The target was a HicA family toxin of a type II toxin-antitoxin system, from Pseudomonadota.

Target sequence: MATYEREVKRLLVEAGWGRVRQSAGSHEQWQHPGDRSPKTITVPSKIKSRHTANNILKSAGLQKAF

Starting nanobody, numbered sequentially rather than by an antibody scheme: QVQLQESGGGLVQAGGSLRLSCAASGTNFRISSLGWYRQAPGKEREFVAAIIGIGILDYADSVKGRFTISRDNAKNTVYLQMNSLKPEDTAVYYCAVWEVDRETGEAEWYWGQGTQVTVSS

Predicted complex (target, then binder):
């Protein structure tokens, strides 16, 4: 079963985002070093829907990729 | 262990120039994002400028056209050239490194001690 989290994370890292300290659960907190809004986004550890994947990219200021 | 040491701050008249330096060690400097932030008394720390990843430059609107961020990878040093300084630029300036592990995506901020810049009218 295909999931999107590996490629979403690759795209985020390429754009300068990184995962900061994670609280409990299935969600990760990602930040960017530039002057952006939002500065922090929440990324699920598993991404099963291309709609969810593209929404995460949009929140990060990136183009759709799926 | 990442260590950051700023230098180059001081007192300058409005309209003057300063160049800040930040020497870094213990990080993969070449691929880290590098930045400058500042904090004036009674205010929150604010973004000034960054080199994101291998070369995207980002500036706060308040400093565009006046400040230039650059780096020298051979010396593991990031610079902030500050021209046309104004009293509102008065703050402690902090060097920052944003280091991201490309395999895991894990990231961490590292901060310097800060250097004081004071711009008199």
């Amino acid at each position: 079963m295909a999931t999107y989290e590996r490629e979403v994370k690759r795209l985020l890292v390429e754009a300068g985002w990184g995962r900061v300290r994670q609280s409990a659960g299935s969600h990760e907190q990602w930040q960017h070093p530039g002057d952006r809004s939002p500065k922090t986004i929440t990324v699920p550890s598993k991404i099963k829907s291309r709609h969810t994947a593209n929404n995460i990219l949009k929140s990060a200021g990136l183009q759709k990729a799926f | 262990q990442v260590q950051l040491q700023e230098s180059g701050g001081g007192l300058v008249q409005a309209g003057g120039s300063l160049r800040l330096s930040c020497a870094a060690s213990g990080t993969n400097f070449r691929i880290s994002s590098l930045g400058w932030y500042r904090q004036a008394p009674g205010k929150e720390r604010e973004f000034v400028a960054a080199i994101i990843g291998i070369g995207i430059l980002d500036y706060a609107d308040s400093v565009k056209g006046r400040f230039t961020i650059s780096r020298d990878n051979a010396k593991n040093t990031v610079y902030l050239q500050m021209n046309s300084l104004k009293p509102e630029d008065t703050a402690v300036y902090y060097c920052a490194v944003w280091e991201v592990d490309r395999e895991t995506g894990e990231a961490e901020w590292y901060w310097g001690q800060g250097t004081q810049v004071t711009v008199s009218s």

All structures and binding effects described here were computed, and none was measured.

## Variant 1: position 58

The first mutation was D to E at position 58, in the binder's CDR2, and predicted binding was stronger. D58 had formed a hydrogen bond with the backbone of target D35. E58 kept that bond and added a salt bridge to target R36. Glutamate carries the same charge as aspartate on a side chain one methylene longer, and the extra reach probably let it serve both partners. This variant became the incumbent, the design on which the next mutations were made and against which they were judged.

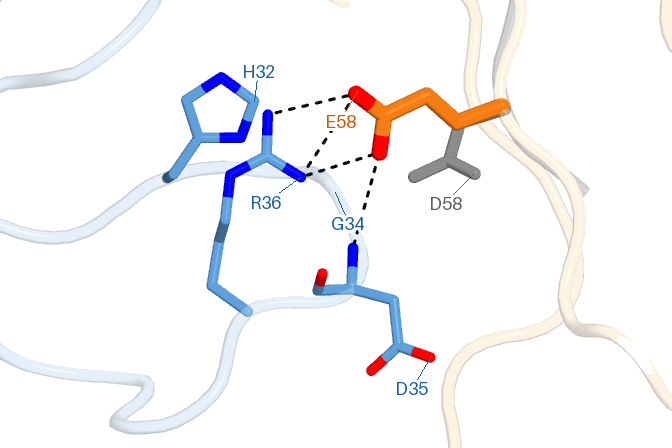
D to E at binder position 58, with the old side chain in gray, the new one in orange and target H32, G34, D35 and R36 in blue. Each close-up shows one of several predicted models, with close polar atoms joined by dashes; the discussion ignores those that don't recur across predictions.

## Variant 2: position 53

Changing G to Y at position 53, also in CDR2, was predicted to be harmless but no real help. The glycine had made no lasting contact with the target, whereas the tyrosine hydrogen-bonded to the backbone of target V13 and rested against G16. The contacts did not explain why these additions brought no gain, and the incumbent kept G53.

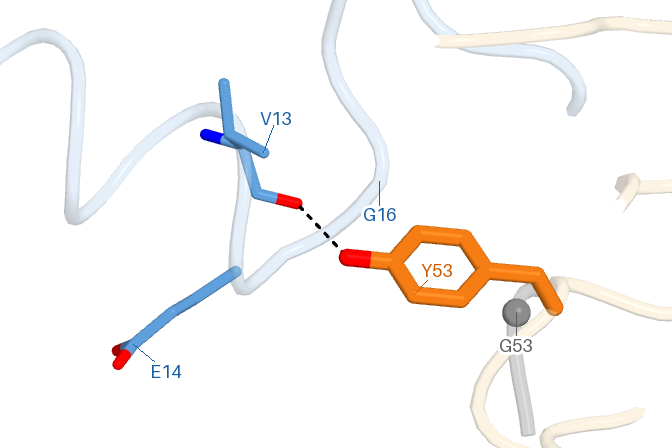
G to Y at binder position 53, beside target V13, E14 and G16.

## Variant 3: positions 33, 52 and 107

This variant combined S to A at position 33 in CDR1, I to M at position 52 in CDR2 and A to V at position 107 in CDR3. The modelled interface deteriorated severely, and the mutations were dropped.

In the incumbent, binder S33 and I52 both lay against target P33, with I52 also reaching H32. Binder A107 sat on target G18 and made a backbone-to-backbone hydrogen bond with R19. The variant could not be placed reliably on the target, so its contacts were unknown. A branched valine may have been too bulky where the two backbones met, but either of the other mutations could have contributed.

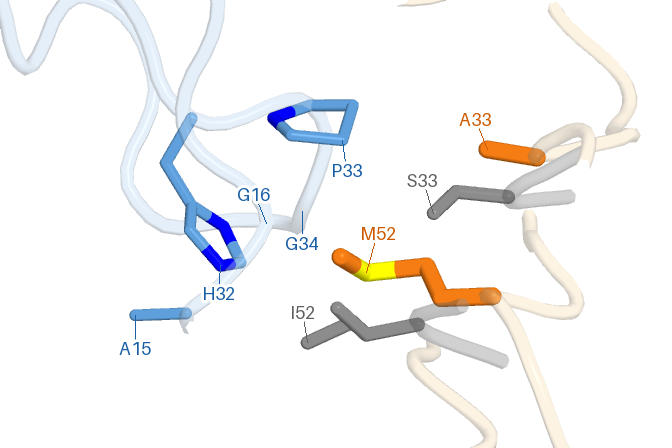
I to M at binder position 52 and S to A at position 33, near target A15, G16, H32, P33 and G34.

## Variant 4: position 58

The mutation E to L at position 58 was predicted to impair binding. Leucine made a nonpolar contact with target G34, but its hydrocarbon side chain could supply neither the hydrogen bond to D35 nor the salt bridge to R36. Elsewhere, binder S33 came away from target P33, and binder R102 from target V13. Hydrophobic contact appeared to be a poor substitute for polar bonds at this loop of the target, and E58 stayed.

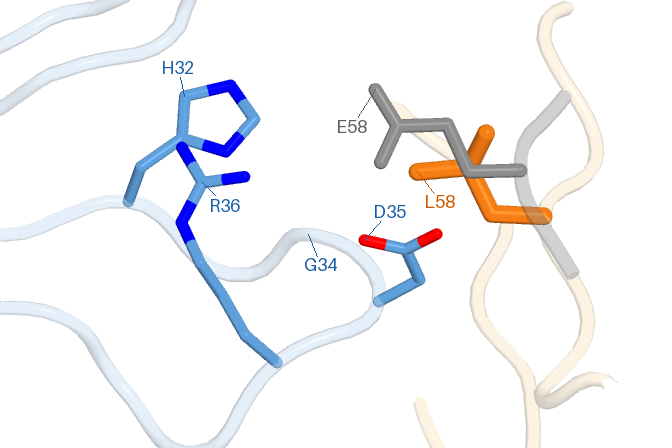
E to L at binder position 58, alongside target H32, G34, D35 and R36.

## Variant 5: positions 102, 105 and 107

Three CDR3 mutations came together: R to K at position 102, G to I at position 105 and A to T at position 107. Predicted binding was far weaker, and the incumbent stood.

Binder R102 had touched target V13 and formed a salt bridge with E14, while binder G105 and A107 had both hydrogen-bonded through their backbones to that of target R19. No trustworthy arrangement of the new complex emerged. Isoleucine and threonine both branch next to the main chain and might have crowded this pairing with the target's strand, although neither was tested alone.

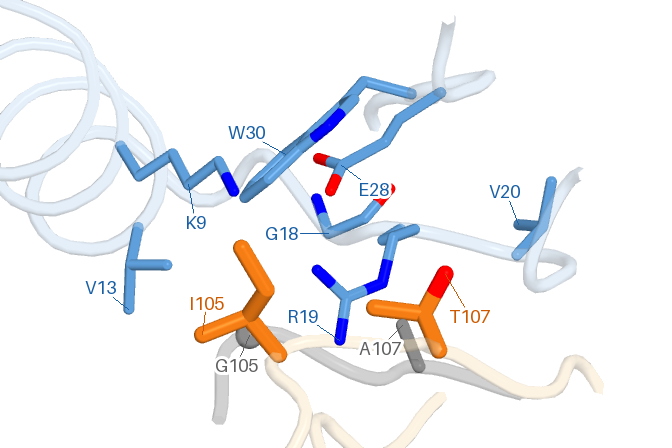
A to T at binder position 107 and G to I at position 105, with the variant laid onto the incumbent's pose near target V13, G18, R19, V20 and W30.

## Variant 6: positions 102, 106 and 107

The combination of R to G at position 102, E to P at position 106 and A to N at position 107 was predicted to be very harmful. It removed the binder arginine that had met target V13 and E14, along with the glutamate that had lain against target R19 and paired with its charge. It also enlarged the side chain over target G18, and proline may have constrained the CDR3 backbone. The variant's position on the target was too uncertain to distinguish these explanations, and it was discarded.

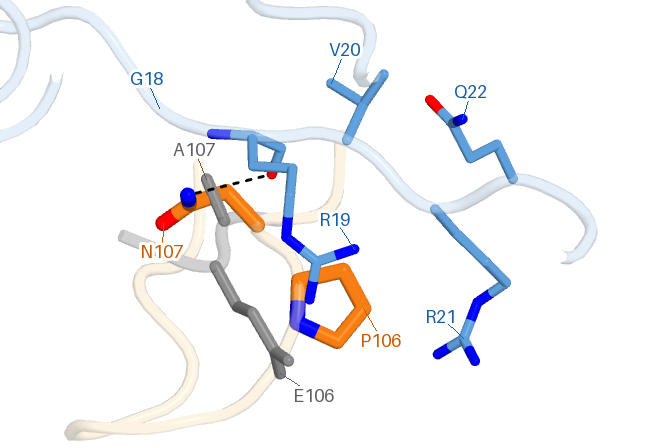
A to N at binder position 107 and E to P at position 106, with target residues G18 through Q22.

## Variant 7: positions 98, 100 and 106

With W to Y at position 98, V to K at position 100 and E to D at position 106, all in CDR3, the modelled interface deteriorated sharply.

Binder W98 had hydrogen-bonded to the backbone of target G16 and spread across G18, V20, Q31 and P33. The smaller tyrosine reached only target W17 and G18. Binder V100 had covered target V13 and G18, but lysine found no stable partner, and binder R102 lost its contact with V13 as well. D106 preserved the salt bridge to target R19, though without the glutamate's packing. The loss of nonpolar coverage at positions 98 and 100 seemed the likeliest cause, and none of the mutations was kept.

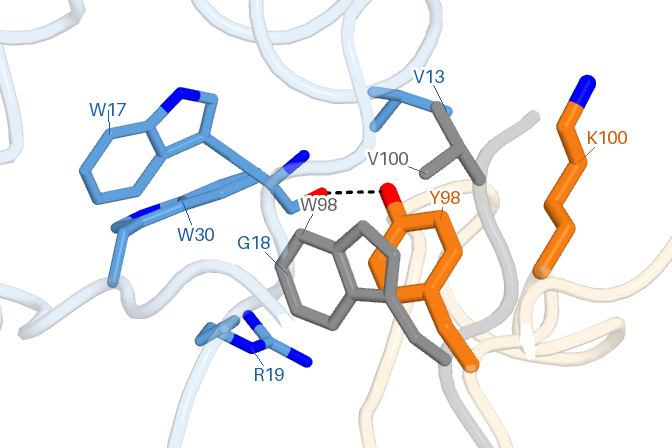
W to Y at binder position 98 and V to K at position 100, with the old binder laid onto the new pose near target V13, W17, G18, R19 and W30.

## Variant 8: position 58

Predicted binding was much weaker after the mutation E to K at position 58. Lysine merely grazed target G34 and D35, and both of the glutamate's polar bonds disappeared. Leucine had only removed the negative charge, whereas lysine reversed it, so repulsion from target R36 plausibly accounted for the larger penalty. The incumbent retained E58.

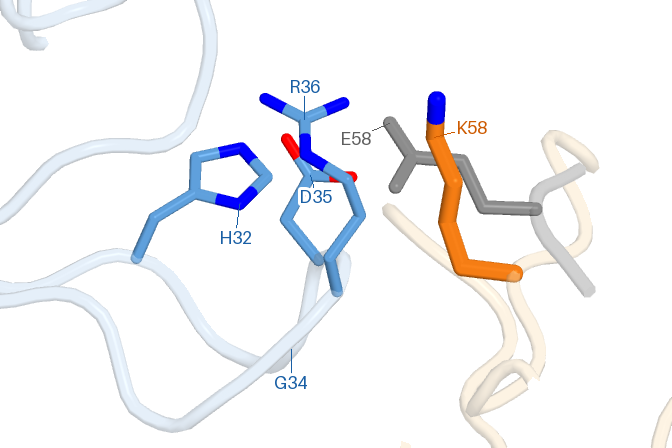
E to K at binder position 58, shown with target H32, G34, D35 and R36.

## Variant 9: positions 33, 58 and 107

Together, S to D at position 33, E to D at position 58 and A to S at position 107 were predicted to impair binding greatly. The model gave no dependable placement, and the variant was set aside.

Judging from variant 1, the return to aspartate probably cost the salt bridge with target R36. In addition, D33 put a charge where serine had met the nonpolar ring of target P33, and S107 added a hydroxyl where alanine had met target G18. Their separate effects could not be resolved.

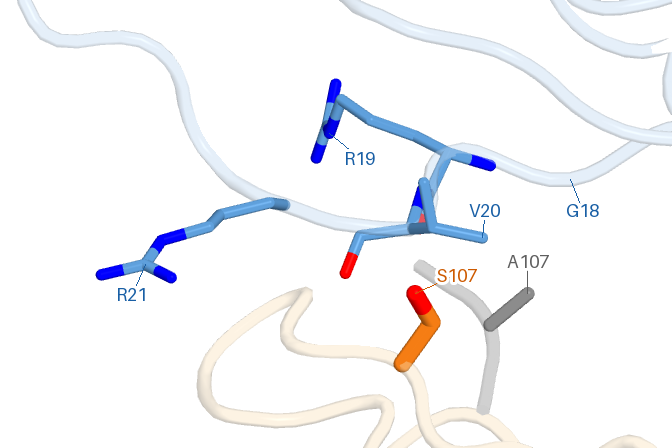
A to S at binder position 107, with the variant superimposed on the incumbent's pose beside target G18, R19, V20 and R21.

## Variant 10: positions 33, 102 and 107

This variant carried S to A at position 33, R to K at position 102 and A to G at position 107, and its predicted binding was weaker.

A33 still lay against target P33. K102 only brushed target V13 and lacked the arginine's salt bridge to E14. G107 held the backbone bond to target R19 but, having no methyl group, gave up the contact with G18. Binder I52 also slipped off target H32. Several modest losses may have added up, and the incumbent was unchanged.

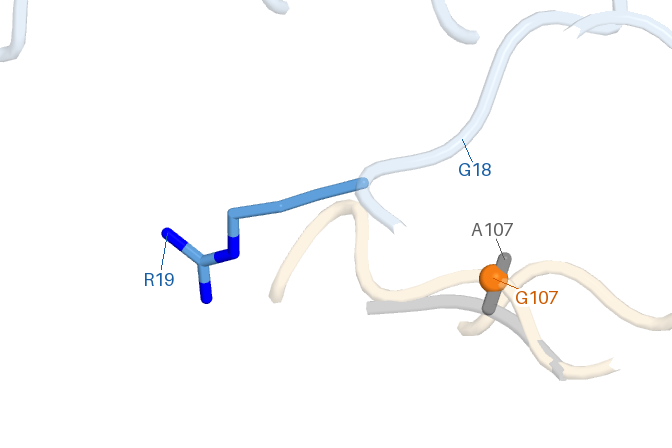
A to G at binder position 107, next to target G18 and R19.

## Variant 11: positions 33, 50 and 104

The next mutations were S to T at position 33, A to E at position 50 in CDR2 and T to Y at position 104 in CDR3. As a set, they were predicted to be highly harmful and were not retained.

Binder S33 had rested on target P33, A50 had just skimmed the same proline, and T104 had made only glancing contact with target R19. Every replacement was larger, and crowding or a buried charge near P33 was one possible cause. Without a reliable model of the complex, this remained conjecture.

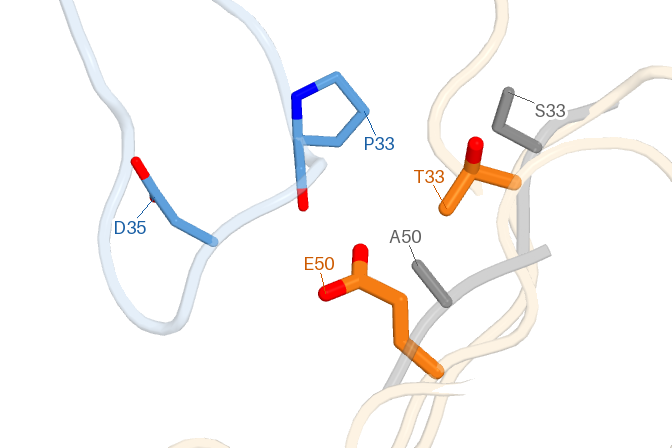
S to T at binder position 33 and A to E at position 50, near target P33 and D35.

## Variant 12: position 109

The mutation W to M at position 109, in CDR3, left predicted binding about the same. Tryptophan had hydrogen-bonded to target Q31 and pressed against P33, and methionine kept only the latter contact. Binder S33 and R102 also lost touch with target P33 and V13, respectively. A flexible hydrophobic side chain on the proline apparently sufficed, even without the hydrogen bond. With nothing gained, W109 remained.

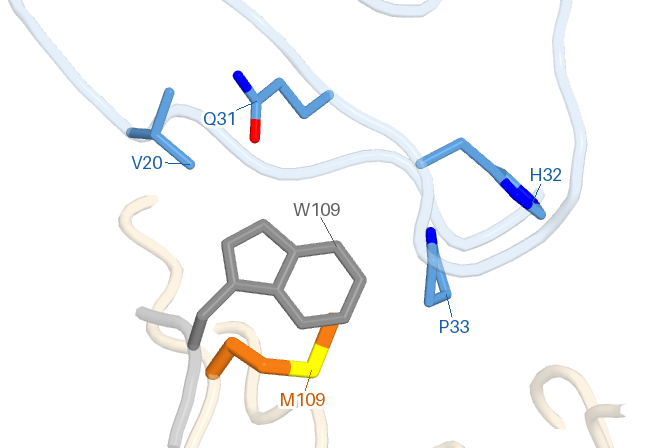
W to M at binder position 109, with target V20, Q31, H32 and P33.

## Variant 13: position 109

After the mutation W to P at position 109, the modelled interface deteriorated greatly. Unlike methionine, proline made no persistent contact with the target. The effect extended to binder W98, which lost its hydrogen bond to target G16 and its contact with G18. Proline was probably too short to reach target P33, and its rigid ring may have altered how CDR3 presented W98. The incumbent again kept W109.

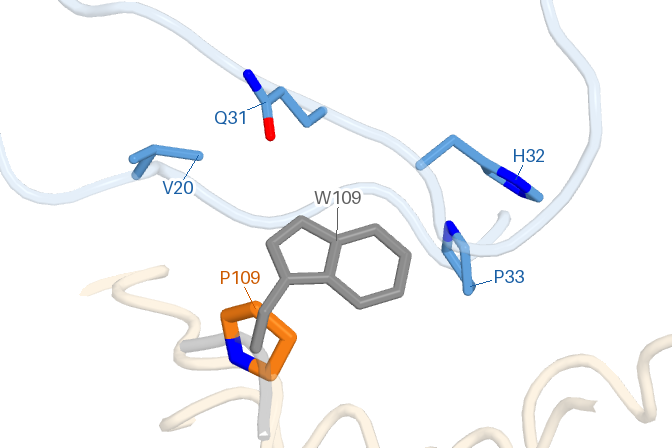
W to P at binder position 109, with target V20, Q31, H32 and P33.

## Variant 14: positions 105, 106 and 107

Three adjacent mutations, G to F at position 105, E to D at position 106 and A to G at position 107, were jointly predicted to improve binding.

F105 retained the backbone bond to target R19 and laid its ring against K9, V13 and W30. D106 kept the salt bridge to R19, and G107 kept its own backbone bond there. Some packing was lost: position 106 with target R19, position 107 with G18, and binder R102 with V13. The aromatic contacts might have outweighed those losses, or the smaller residues might have eased the backbone pairing. All three mutations passed into the new incumbent.

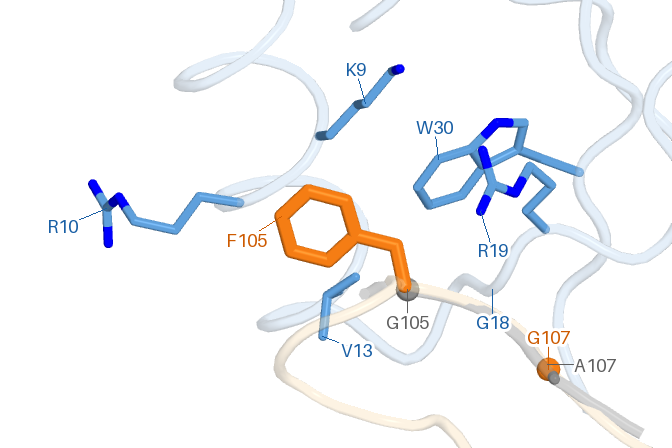
G to F at binder position 105 and A to G at position 107, among target K9, R10, V13, G18, R19 and W30.

## Variant 15: positions 53, 103 and 105

This variant introduced G to Y at position 53, E to R at position 103 and F to G at position 105. The modelled interface improved, and the variant became the incumbent.

Y53 again bonded to the backbone of target V13 and lay against G16. Position 103, in CDR3, had no consistent target contact as either glutamate or arginine. G105 gave up the ring's contacts with target K9, V13 and W30 but preserved the backbone bond to R19, so phenylalanine was not essential. Since Y53 alone had been neutral in variant 2, the gain may have depended on the altered CDR3 or on the charge change at position 103. The contacts did not settle the matter.

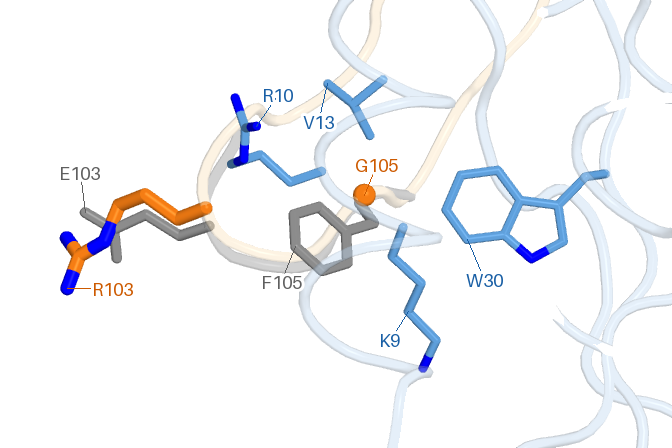
F to G at binder position 105 and E to R at position 103, shown with target K9, R10, V13 and W30.

## Variant 16: positions 29, 31 and 32

In CDR1, F to L at position 29, I to P at position 31 and S to N at position 32 were together predicted to be neutral. None of these positions engaged the target steadily before or after mutation, which probably explained why even a proline was tolerated. The mutations were not carried forward.

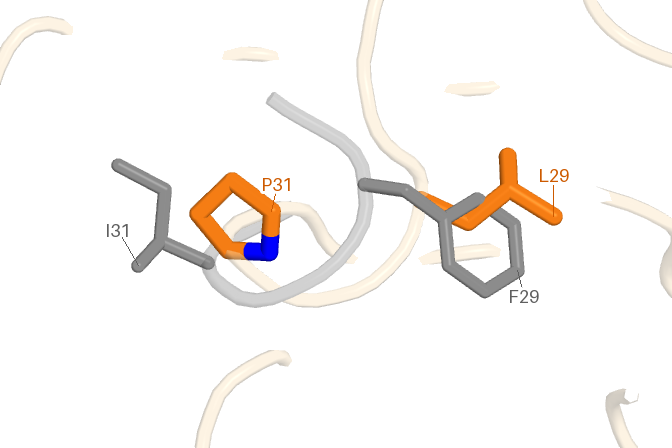
F to L at binder position 29 and I to P at position 31, with no target residue near enough to be drawn.

## The resulting design

The best design overall was variant 15: QVQLQESGGGLVQAGGSLRLSCAASGTNFRISSLGWYRQAPGKEREFVAAIIYIGILEYADSVKGRFTISRDNAKNTVYLQMNSLKPEDTAVYYCAVWEVDRRTGDGEWYWGQGTQVTVSS

Its interface was modelled with confidence, and its predicted binding was far stronger than that of the starting nanobody. It differed by G to Y at position 53, D to E at position 58, E to R at position 103, E to D at position 106 and A to G at position 107.

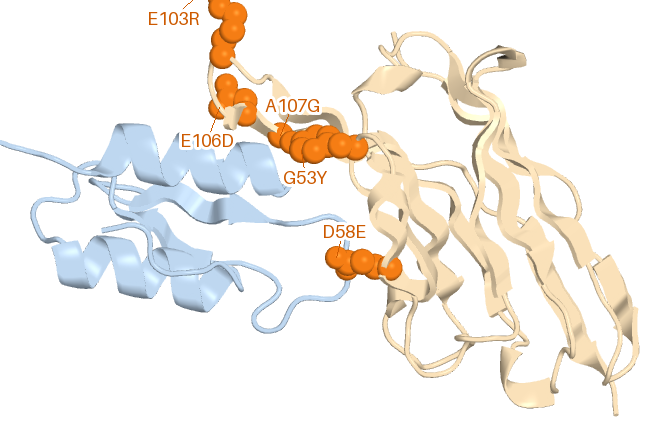
The whole final complex, with the target in pale blue, the binder in pale orange and the side chains that differ from the start as orange spheres.

The predictions favored a binder that gripped both the target loop from H32 to R36 and the strand from G18 to V20. At the loop, binder S33, I52, W98 and W109 surrounded target P33, while framework Y37 bonded to its backbone and framework F47 covered target G34 and D35. Position 109 accepted tryptophan or methionine, both large and hydrophobic. Position 58 did best with glutamate, whose acidic group reached target R36.

Along the strand and the neighboring helix, the predictions favored a broad aromatic residue at binder position 98 and a nonpolar one at 100, with R102 and Y53 also meeting target V13. Target R19 was held by an acidic side chain at position 106 and by the backbones of positions 105 and 107. Position 105 accommodated glycine or phenylalanine, and position 107 alanine or glycine.

The predictions argued against leucine and especially lysine at position 58, and against proline at 109. Less certainly, because these mutations came only in groups, they discouraged shrinking W98, charging position 100, adding acidic residues beside target P33 or placing anything larger than alanine at binder position 107.